Side-chain changes in a nanobody against a RelE/ParE family toxin

The target was a type II toxin-antitoxin system RelE/ParE family toxin from Gammaproteobacteria.

Target sequence: MKHSSEFYRVEASRVFKLSTRRFRSFIEHNYSESIADKVIANIKDRIKEQLPVNPKIGPISERLLSLGVADYRQWLVDDYNLVFYKVDEANQKVELLLLMSTKQNIRKLLFEVNLLI

Starting nanobody, numbered sequentially along its chain: QVQLQESGGGLVQAGGSLRLSCTTSGFTFSIFLLSWFRQAPGEEREFVGAIRRSDGKLYYADSVKGRFTISRDNAKNTFYLQMNSLKTEDTAVYYCAATIEESDEWTVTAYWGQGTQVTVSS

Co-folded model of the target and the binder:
Amino acid sequence: MKHSSEFYRVEASRVFKLSTRRFRSFIEHNYSESIADKVIANIKDRIKEQLPVNPKIGPISERLLSLGVADYRQWLVDDYNLVFYKVDEANQKVELLLLMSTKQNIRKLLFEVNLLI
Amino acid sequence: QVQLQESGGGLVQAGGSLRLSCTTSGFTFSIFLLSWFRQAPGEEREFVGAIRRSDGKLYYADSVKGRFTISRDNAKNTFYLQMNSLKTEDTAVYYCAATIEESDEWTVTAYWGQGTQVTVSS
Repeated sequence: MKHSSEFYRVEASRVFKLSTRRFRSFIEHNYSESIADKVIANIKDRIKEQLPVNPKIGPISERLLSLGVADYRQWLVDDYNLVFYKVDEANQKVELLLLMSTKQNIRKLLFEVNLLI
Repeated sequence: QVQLQESGGGLVQAGGSLRLSCTTSGFTFSIFLLSWFRQAPGEEREFVGAIRRSDGKLYYADSVKGRFTISRDNAKNTFYLQMNSLKTEDTAVYYCAATIEESDEWTVTAYWGQGTQVTVSS
């Protein structure tokens, strides 16, 4: 099995952090605060477990590529939720870009986070 | 910050066994994952296996699965790599590493030991 030559540092962009707040609100509205807490905690654990040692776990994102954004990966982190990220091999860094439910609209979400920047 | 010290490397015949140790100190509560990597001359550093601090979940590279075992002794702040059925292709410098949770809940960084040589002779 192919692994990176070193650990990758994982960092969250400001856009990612904004998306996590909208993600929490989406889960809370459709389910509960308790479920949102559990879902987010599990996603954090999976990110920390996988991305530092297996940064290419998610394939290149066809969704973002079709929107003109190349070199980003999308990872179905559990049955329902997507993490979008970029791998910077030169600096051995993973930059987290977006957290969303598969039930959220990606175009609408990107518009909303761009307005906040 | 976290410091890591490997020990237990050496020369061993093929088919033999060796146990590596990695002692951690510093902000050990911040550690999320403890890992072993290895690097043979002229090759890239390769993941060997890991243990997650919170629940002890274990991960192994396919090339060592069934031959290598990771364990830990929390009282000694030490984790181990038990290497059995060693092959000449296991010859490498073995590094331990700790993955650290930063104050930003999404940020993960790593600290490395200095490495210990394992040489497997035929």

All structures and binding outcomes described here were predicted by computation, and none was measured.

The first variant combined F32L and D104N. The binder's F32, in CDR1, lay against target D45, K48 and E49, while D104, in CDR3, formed a salt bridge with target K17. When these changes were put into the binder, predicted affinity fell, and the starting sequence remained the working design. No reliable pose emerged, so the cause could have been the missing ring, the missing charge or both.

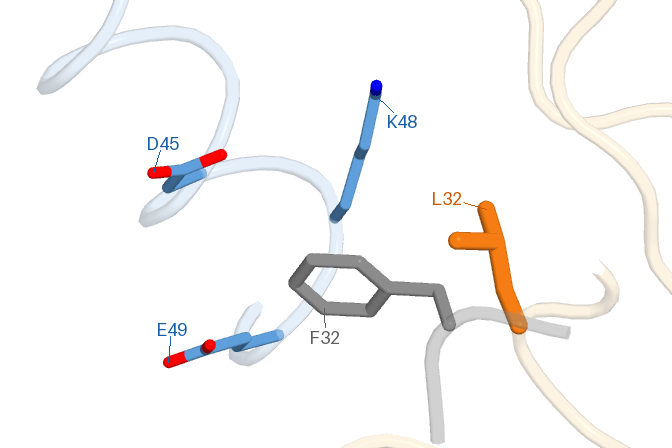
F32L beside target D45, K48 and E49, with the old side chain in gray, the new one in orange and target residues in blue. Throughout, dashed lines are the polar contacts of just the one model drawn; the description keeps to bonds found in a majority of the models.

The next variant paired F32H, at the same CDR1 contact, with T99F in CDR3, where threonine only grazed target F7. In this variant, the modelled bond with the target was weaker than in the working design. The binder could not be placed with confidence. Histidine is more polar than phenylalanine, and a ring at 99 adds considerable bulk, so either change may have disturbed the fit.

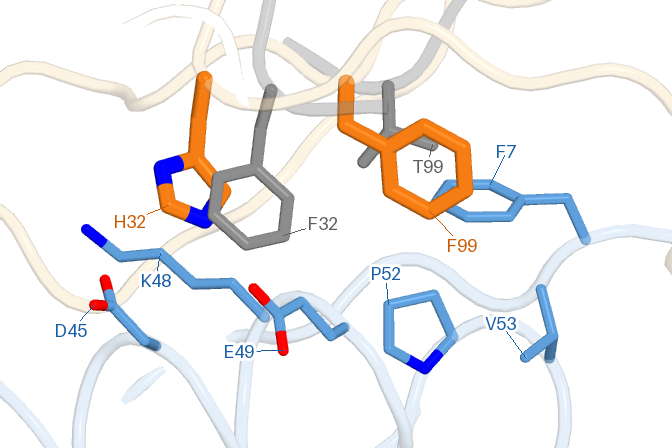
F32H and T99F with target F7, D45, K48, E49, P52 and V53.

A110L enlarged a CDR3 alanine that rested against target F7. The change was predicted to be strongly affinity-enhancing, and it entered the working design. L110 now packed against target P52 and V53. Its longer, branched side chain probably covered a nonpolar patch that alanine's methyl group could not reach.

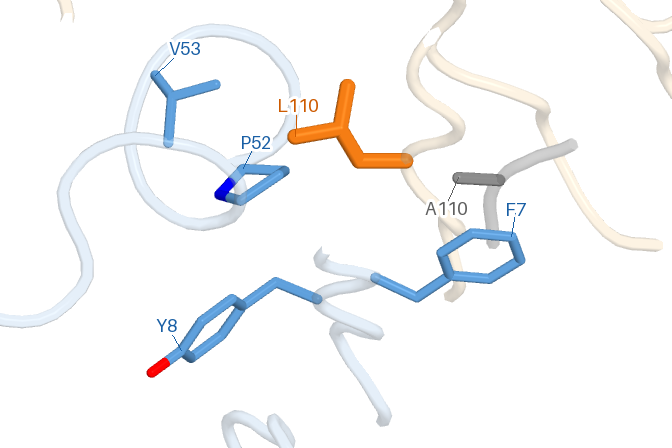
A110L with target F7, Y8, P52 and V53.

F29S and E101D came next. F29, in CDR1, had no consistent contact with the target, whereas E101, in CDR3, formed a salt bridge with target K48. For this variant, computed affinity fell sharply relative to the working design. S29 likewise made no lasting contact and D101 kept the bridge, so the contacts did not explain the loss. F29 may have supported its own loop, or the shorter acid may have fitted less well.

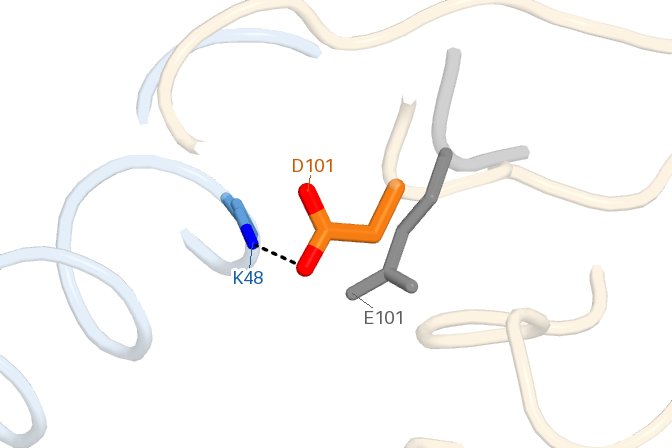
E101D beside target K48.

Y59K replaced a CDR2 tyrosine that touched and hydrogen-bonded to target E49. It came with V108Q in CDR3, where valine lay against target V10 and K48 and shared a backbone hydrogen bond with V10. With both changes, the complex was expected to form far less readily. The prediction gave no dependable arrangement. A polar amide plausibly suited the surface at target V10 poorly, though its effect could not be separated from that of the lysine.

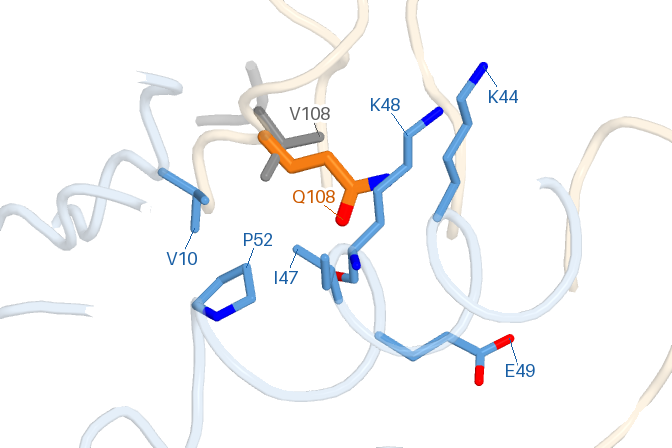
V108Q, laid onto the earlier design's pose, with target V10, K44, I47, K48, E49 and P52.

F32Q, made alone, removed the ring that lay across target D45, K48 and E49. Putting glutamine there lowered predicted affinity greatly and left the pose uncertain. Although those target residues end in charges, their side chains begin with nonpolar carbons. A flat ring probably covered these stems better than a flexible, polar side chain could.

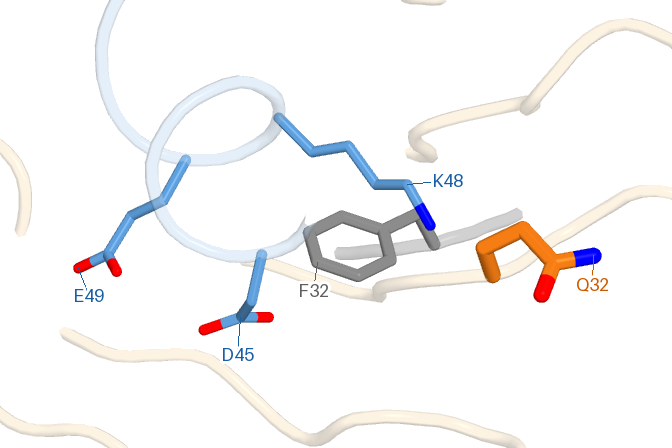
F32Q with target D45, K48 and E49.

W106L and T109Y both altered CDR3. W106 nestled among target A12, F16, T20, K44, I47 and L96, and T109 hydrogen-bonded to target R9. In this variant, binding was predicted to be much weaker than in the working design, and no trustworthy complex was obtained. Leucine may have underfilled the largely hydrophobic pocket around the tryptophan, while tyrosine may have been too long to preserve threonine's hydrogen bond.

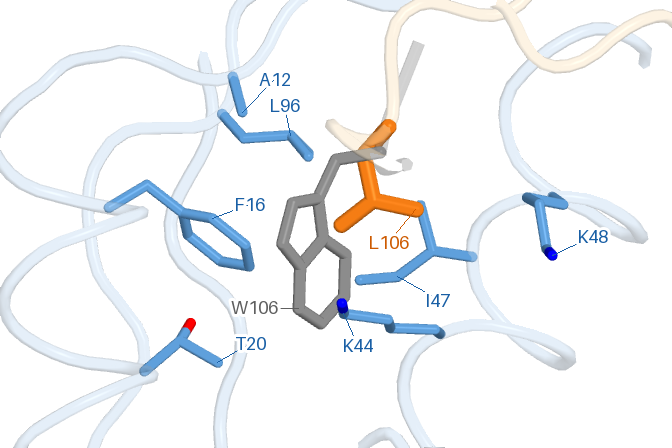
W106L with target A12, F16, T20, K44, I47, K48 and L96.

F32Y added a hydroxyl to the ring beside target D45, K48 and E49, and L110Y replaced the leucine on target P52 and V53. The prediction classed this pair as strongly affinity-lowering. The new contacts could not be assigned reliably. Either site might have lacked room for tyrosine, or a partner for its hydroxyl.

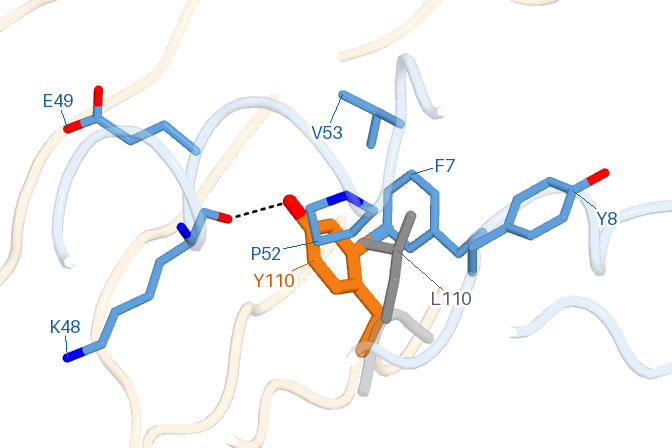
L110Y with target F7, Y8, K48, E49, P52 and V53.

T99I and E105P followed, both in CDR3. In the working design, T99 only brushed target K48, while E105 lay against target K44 and formed a salt bridge with it. For this variant, predicted affinity rose, and both changes joined A110L in the working design. I99 packed against target P52, and the backbone of P105 hydrogen-bonded to target K48. Nearby, binder T107 gained contact with target E11, and binder W106 lost contact with target L96. Added nonpolar packing, a loop stiffened by proline, or both may have outweighed the lost salt bridge.

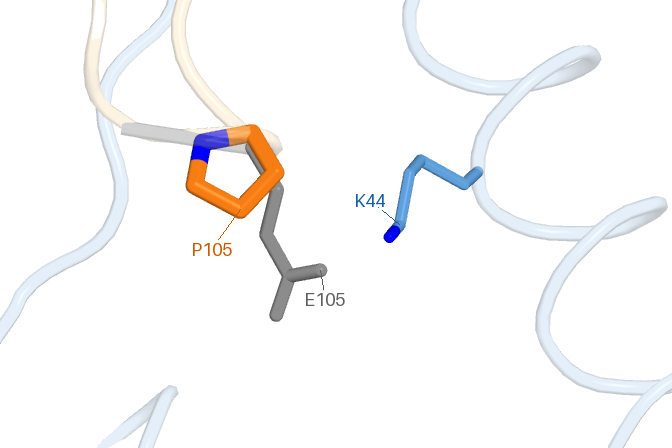
E105P beside target K44.

D104Y replaced the acid paired with target K17, and V108Y replaced the valine that was backbone-bonded to target V10 and packed against V10 and K48. Once the binder carried both tyrosines, its complex was expected to form much less readily. No convincing pose was found. Tyrosine could not supply the charge at 104, and at 108 its bulk may have pushed the paired backbones apart.

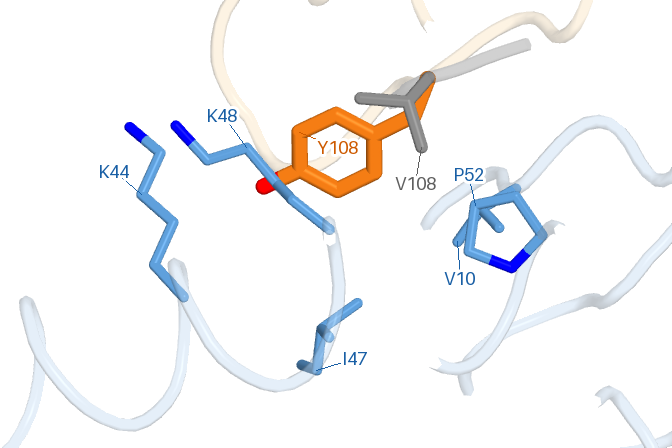
V108Y with target V10, K44, I47, K48 and P52.

F32Q was then tried in the updated working design, where F32 still rested on target D45, K48 and E49. When glutamine was introduced, computed affinity dropped steeply, again without a reliable pose. The changes at 99 and 105 had apparently not made the CDR1 ring dispensable.

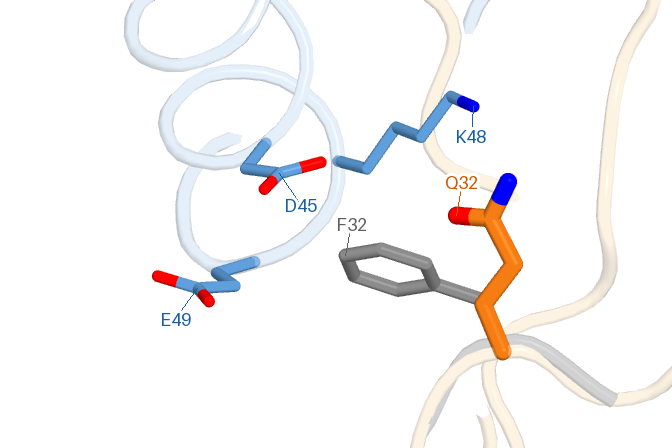
F32Q, laid onto the earlier design's pose, with target D45, K48 and E49.

V108L added one carbon to the side chain against target V10 and K48. In this variant, the modelled association was far weaker than in the working design, and its geometry was unresolved. Since leucine is also nonpolar, hydrophobicity alone seemed insufficient. Valine is compact and branches next to the backbone, which favors an extended strand, and the glutamine, tyrosine and leucine tried here all lacked that shape.

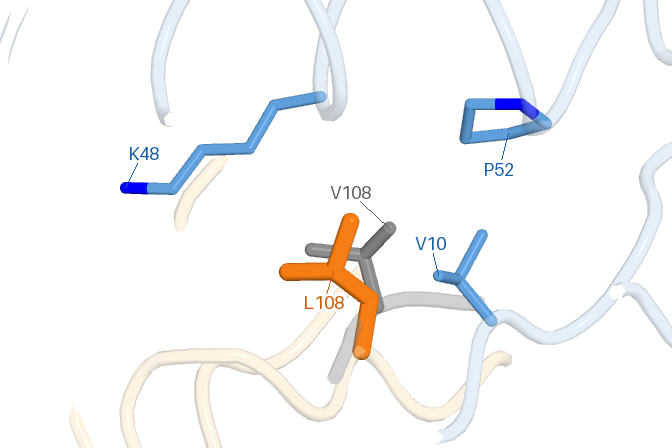
V108L with target V10, K48 and P52.

P105Y exchanged the proline whose backbone hydrogen-bonded to target K48 for an aromatic residue. The change was computed to be severely affinity-lowering, and the binder's placement became uncertain. Tyrosine may have loosened the loop just before binder W106, or added bulk that the site could not accommodate.

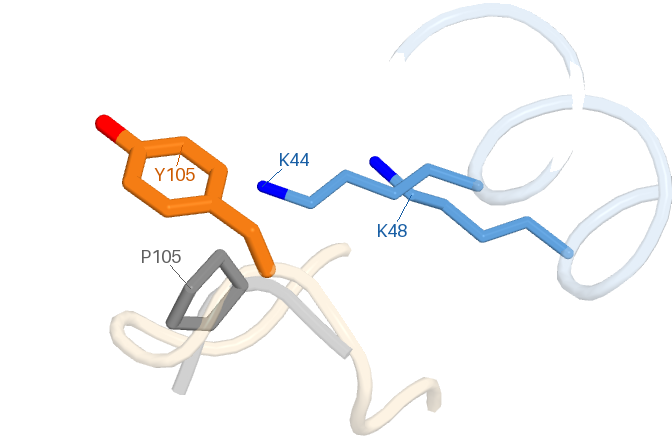
P105Y with target K44 and K48.

P105E and L110A restored two starting residues. P105 had its backbone bond to target K48, while L110 covered target P52 and V53 and shared a backbone hydrogen bond with target Y8. For this variant, predicted affinity fell far below that of the working design. E105 regained the salt bridge with target K44 and kept the backbone bond, which therefore did not require proline. A110 touched target F7 in place of leucine's partners, and binder W112 gained contact with F7 as binder Y111 lost it. Uncovering target P52 and V53 probably contributed, given the earlier result for A110L alone.

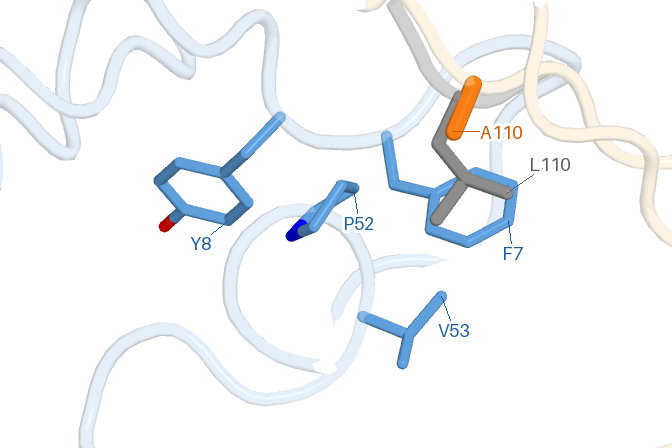
L110A with target F7, Y8, P52 and V53.

F32V shortened the side chain on target D45, K48 and E49, and Y59F removed the hydroxyl from the tyrosine that hydrogen-bonded to target E49. After these changes, the complex was predicted to form far less readily. No pose was firm enough to interpret. The loss agreed with a need for phenylalanine at 32, although Y59F may have added to it.

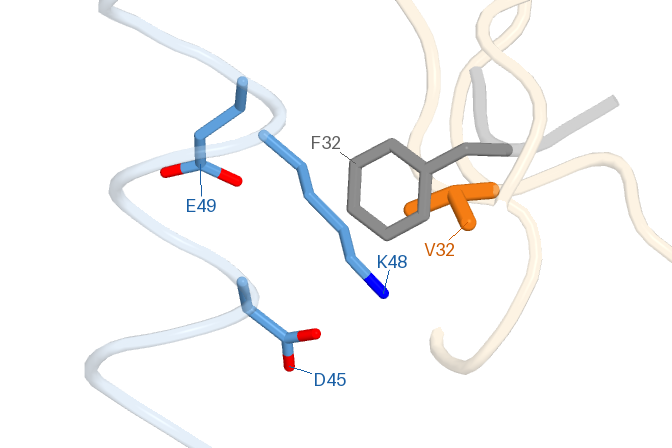
F32V with target D45, K48 and E49.

L110R put a charged residue where leucine packed against target P52 and V53 and paired with the backbone of target Y8. With arginine in the binder, expected affinity fell greatly. Yet R110 retained those contacts and added a hydrogen bond to the backbone of target P52, so contacts alone did not account for the result. The cost of drawing a charge out of water onto a nonpolar patch may have exceeded the gain from that bond.

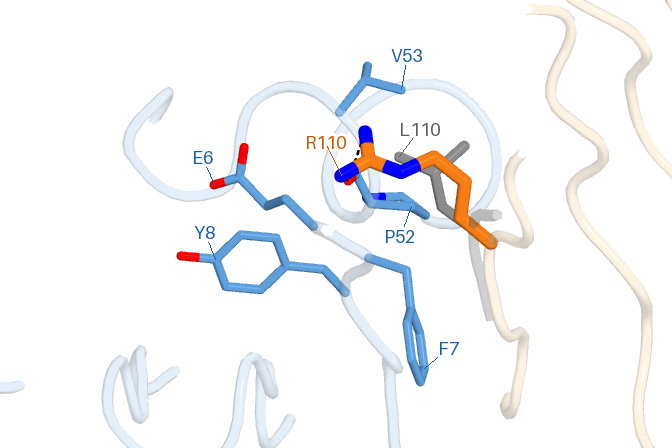
L110R with target E6, F7, Y8, P52 and V53.

I99L altered the branching of the residue on target P52, and D104E lengthened the acid paired with target K17. In this variant, predicted binding was weaker than in the working design. L99 touched target F7 as well as P52, and E104 kept the salt bridge, but the binder shifted. Its L33, S35 and F37 met target F7, while F32 left target D45 and E49, and F37 left target V53. The new packing apparently did not repay what was lost.

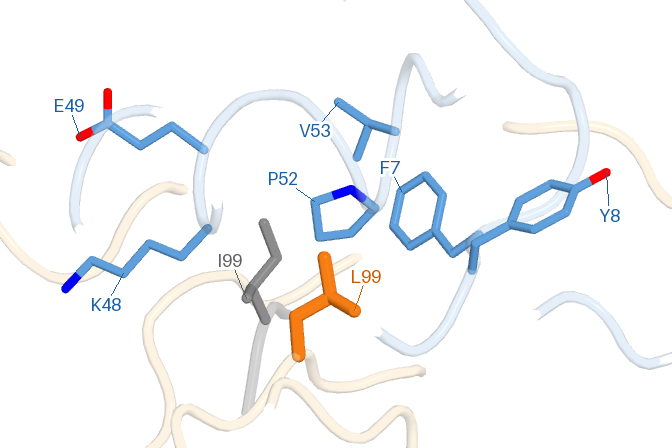
I99L with target F7, Y8, K48, E49, P52 and V53.

Y59R replaced the tyrosine hydrogen-bonded to target E49, and E101N replaced the acid that formed a salt bridge with target K48. The pair was predicted to be affinity-enhancing, and both changes entered the working design. R59 made only glancing contact with target E49, N101 hydrogen-bonded to target K48, and binder I99 lost its packing against target P52. These contacts offered no clear explanation. Both changes made the binder more positive, which might have helped near the target's acidic D45 and E49, but neither was tested alone.

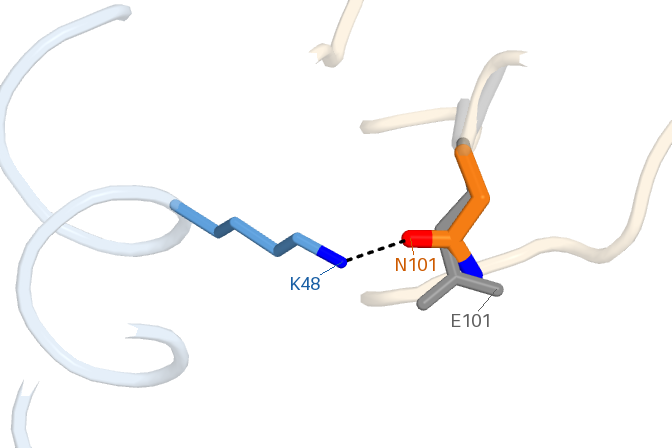
E101N beside target K48.

F32K placed a lysine where the ring lay on target D45, K48 and E49. With this change, the complex was expected to form much less readily. K32 sat close to the like charge of target K48, and the pose moved. Binder R45, F47 and R59 gained packing against target V53, E49 and D45, respectively. Meanwhile, binder R52 lost its salt bridge to target D45, and N101 and P105 lost their hydrogen bonds to target K48. Repulsion probably compounded the loss of the ring.

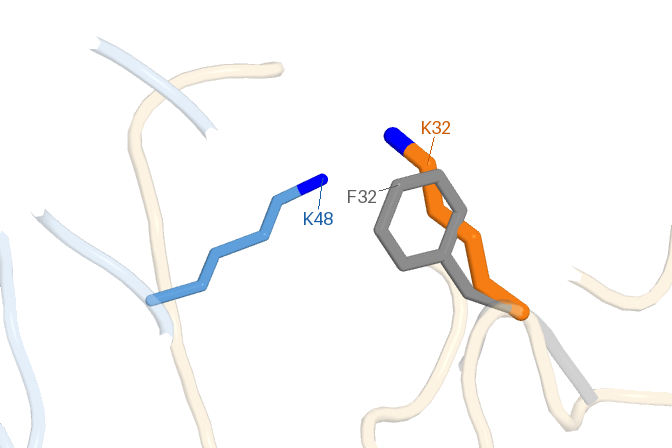
F32K beside target K48, with the old binder laid onto the new pose.

The best design overall carried Y59R, T99I, E101N, E105P and A110L. It was predicted to bind far better than the starting nanobody, and its interface was modelled with confidence.

Final sequence: QVQLQESGGGLVQAGGSLRLSCTTSGFTFSIFLLSWFRQAPGEEREFVGAIRRSDGKLRYADSVKGRFTISRDNAKNTFYLQMNSLKTEDTAVYYCAAIINESDPWTVTLYWGQGTQVTVSS

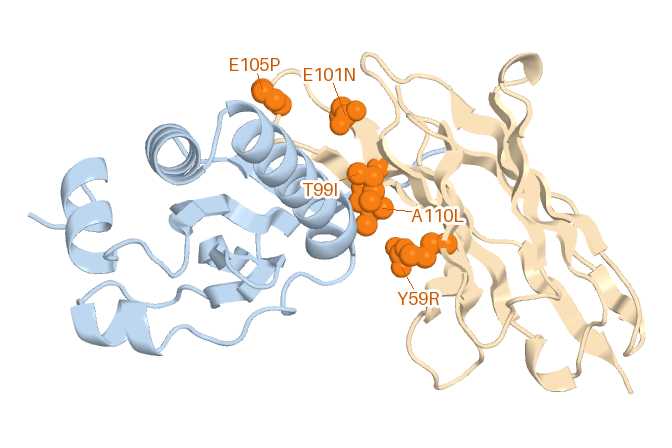
The whole final complex, with the target in pale blue, the binder in pale orange and side chains that differ from the start as orange spheres.

Taken together, the predictions favored a binder whose CDR3 paired its backbone with the target strand at Y8 and V10 and presented closely fitting nonpolar side chains. They preferred compact valine at 108 and leucine at 110, the latter covering target P52 and V53. Tryptophan at 106 filled the pocket around target F16 and I47, although its replacement was tested only in a pair. In CDR1, they favored phenylalanine at 32 across target D45, K48 and E49, and every variant that replaced it fared worse.

Around this core, the favored design had salt bridges from binder R52 to target D45 and E49, from E102 to target R9, and from D104 to target K17. Isoleucine at 99 with proline at 105, and arginine at 59 with asparagine at 101, were supported as pairs. The predictions argued against polar or charged residues at 32, larger side chains at 108, alanine or arginine at 110, and tyrosine at 105. At these positions, shape and nonpolar fit appeared to matter more than an added polar contact.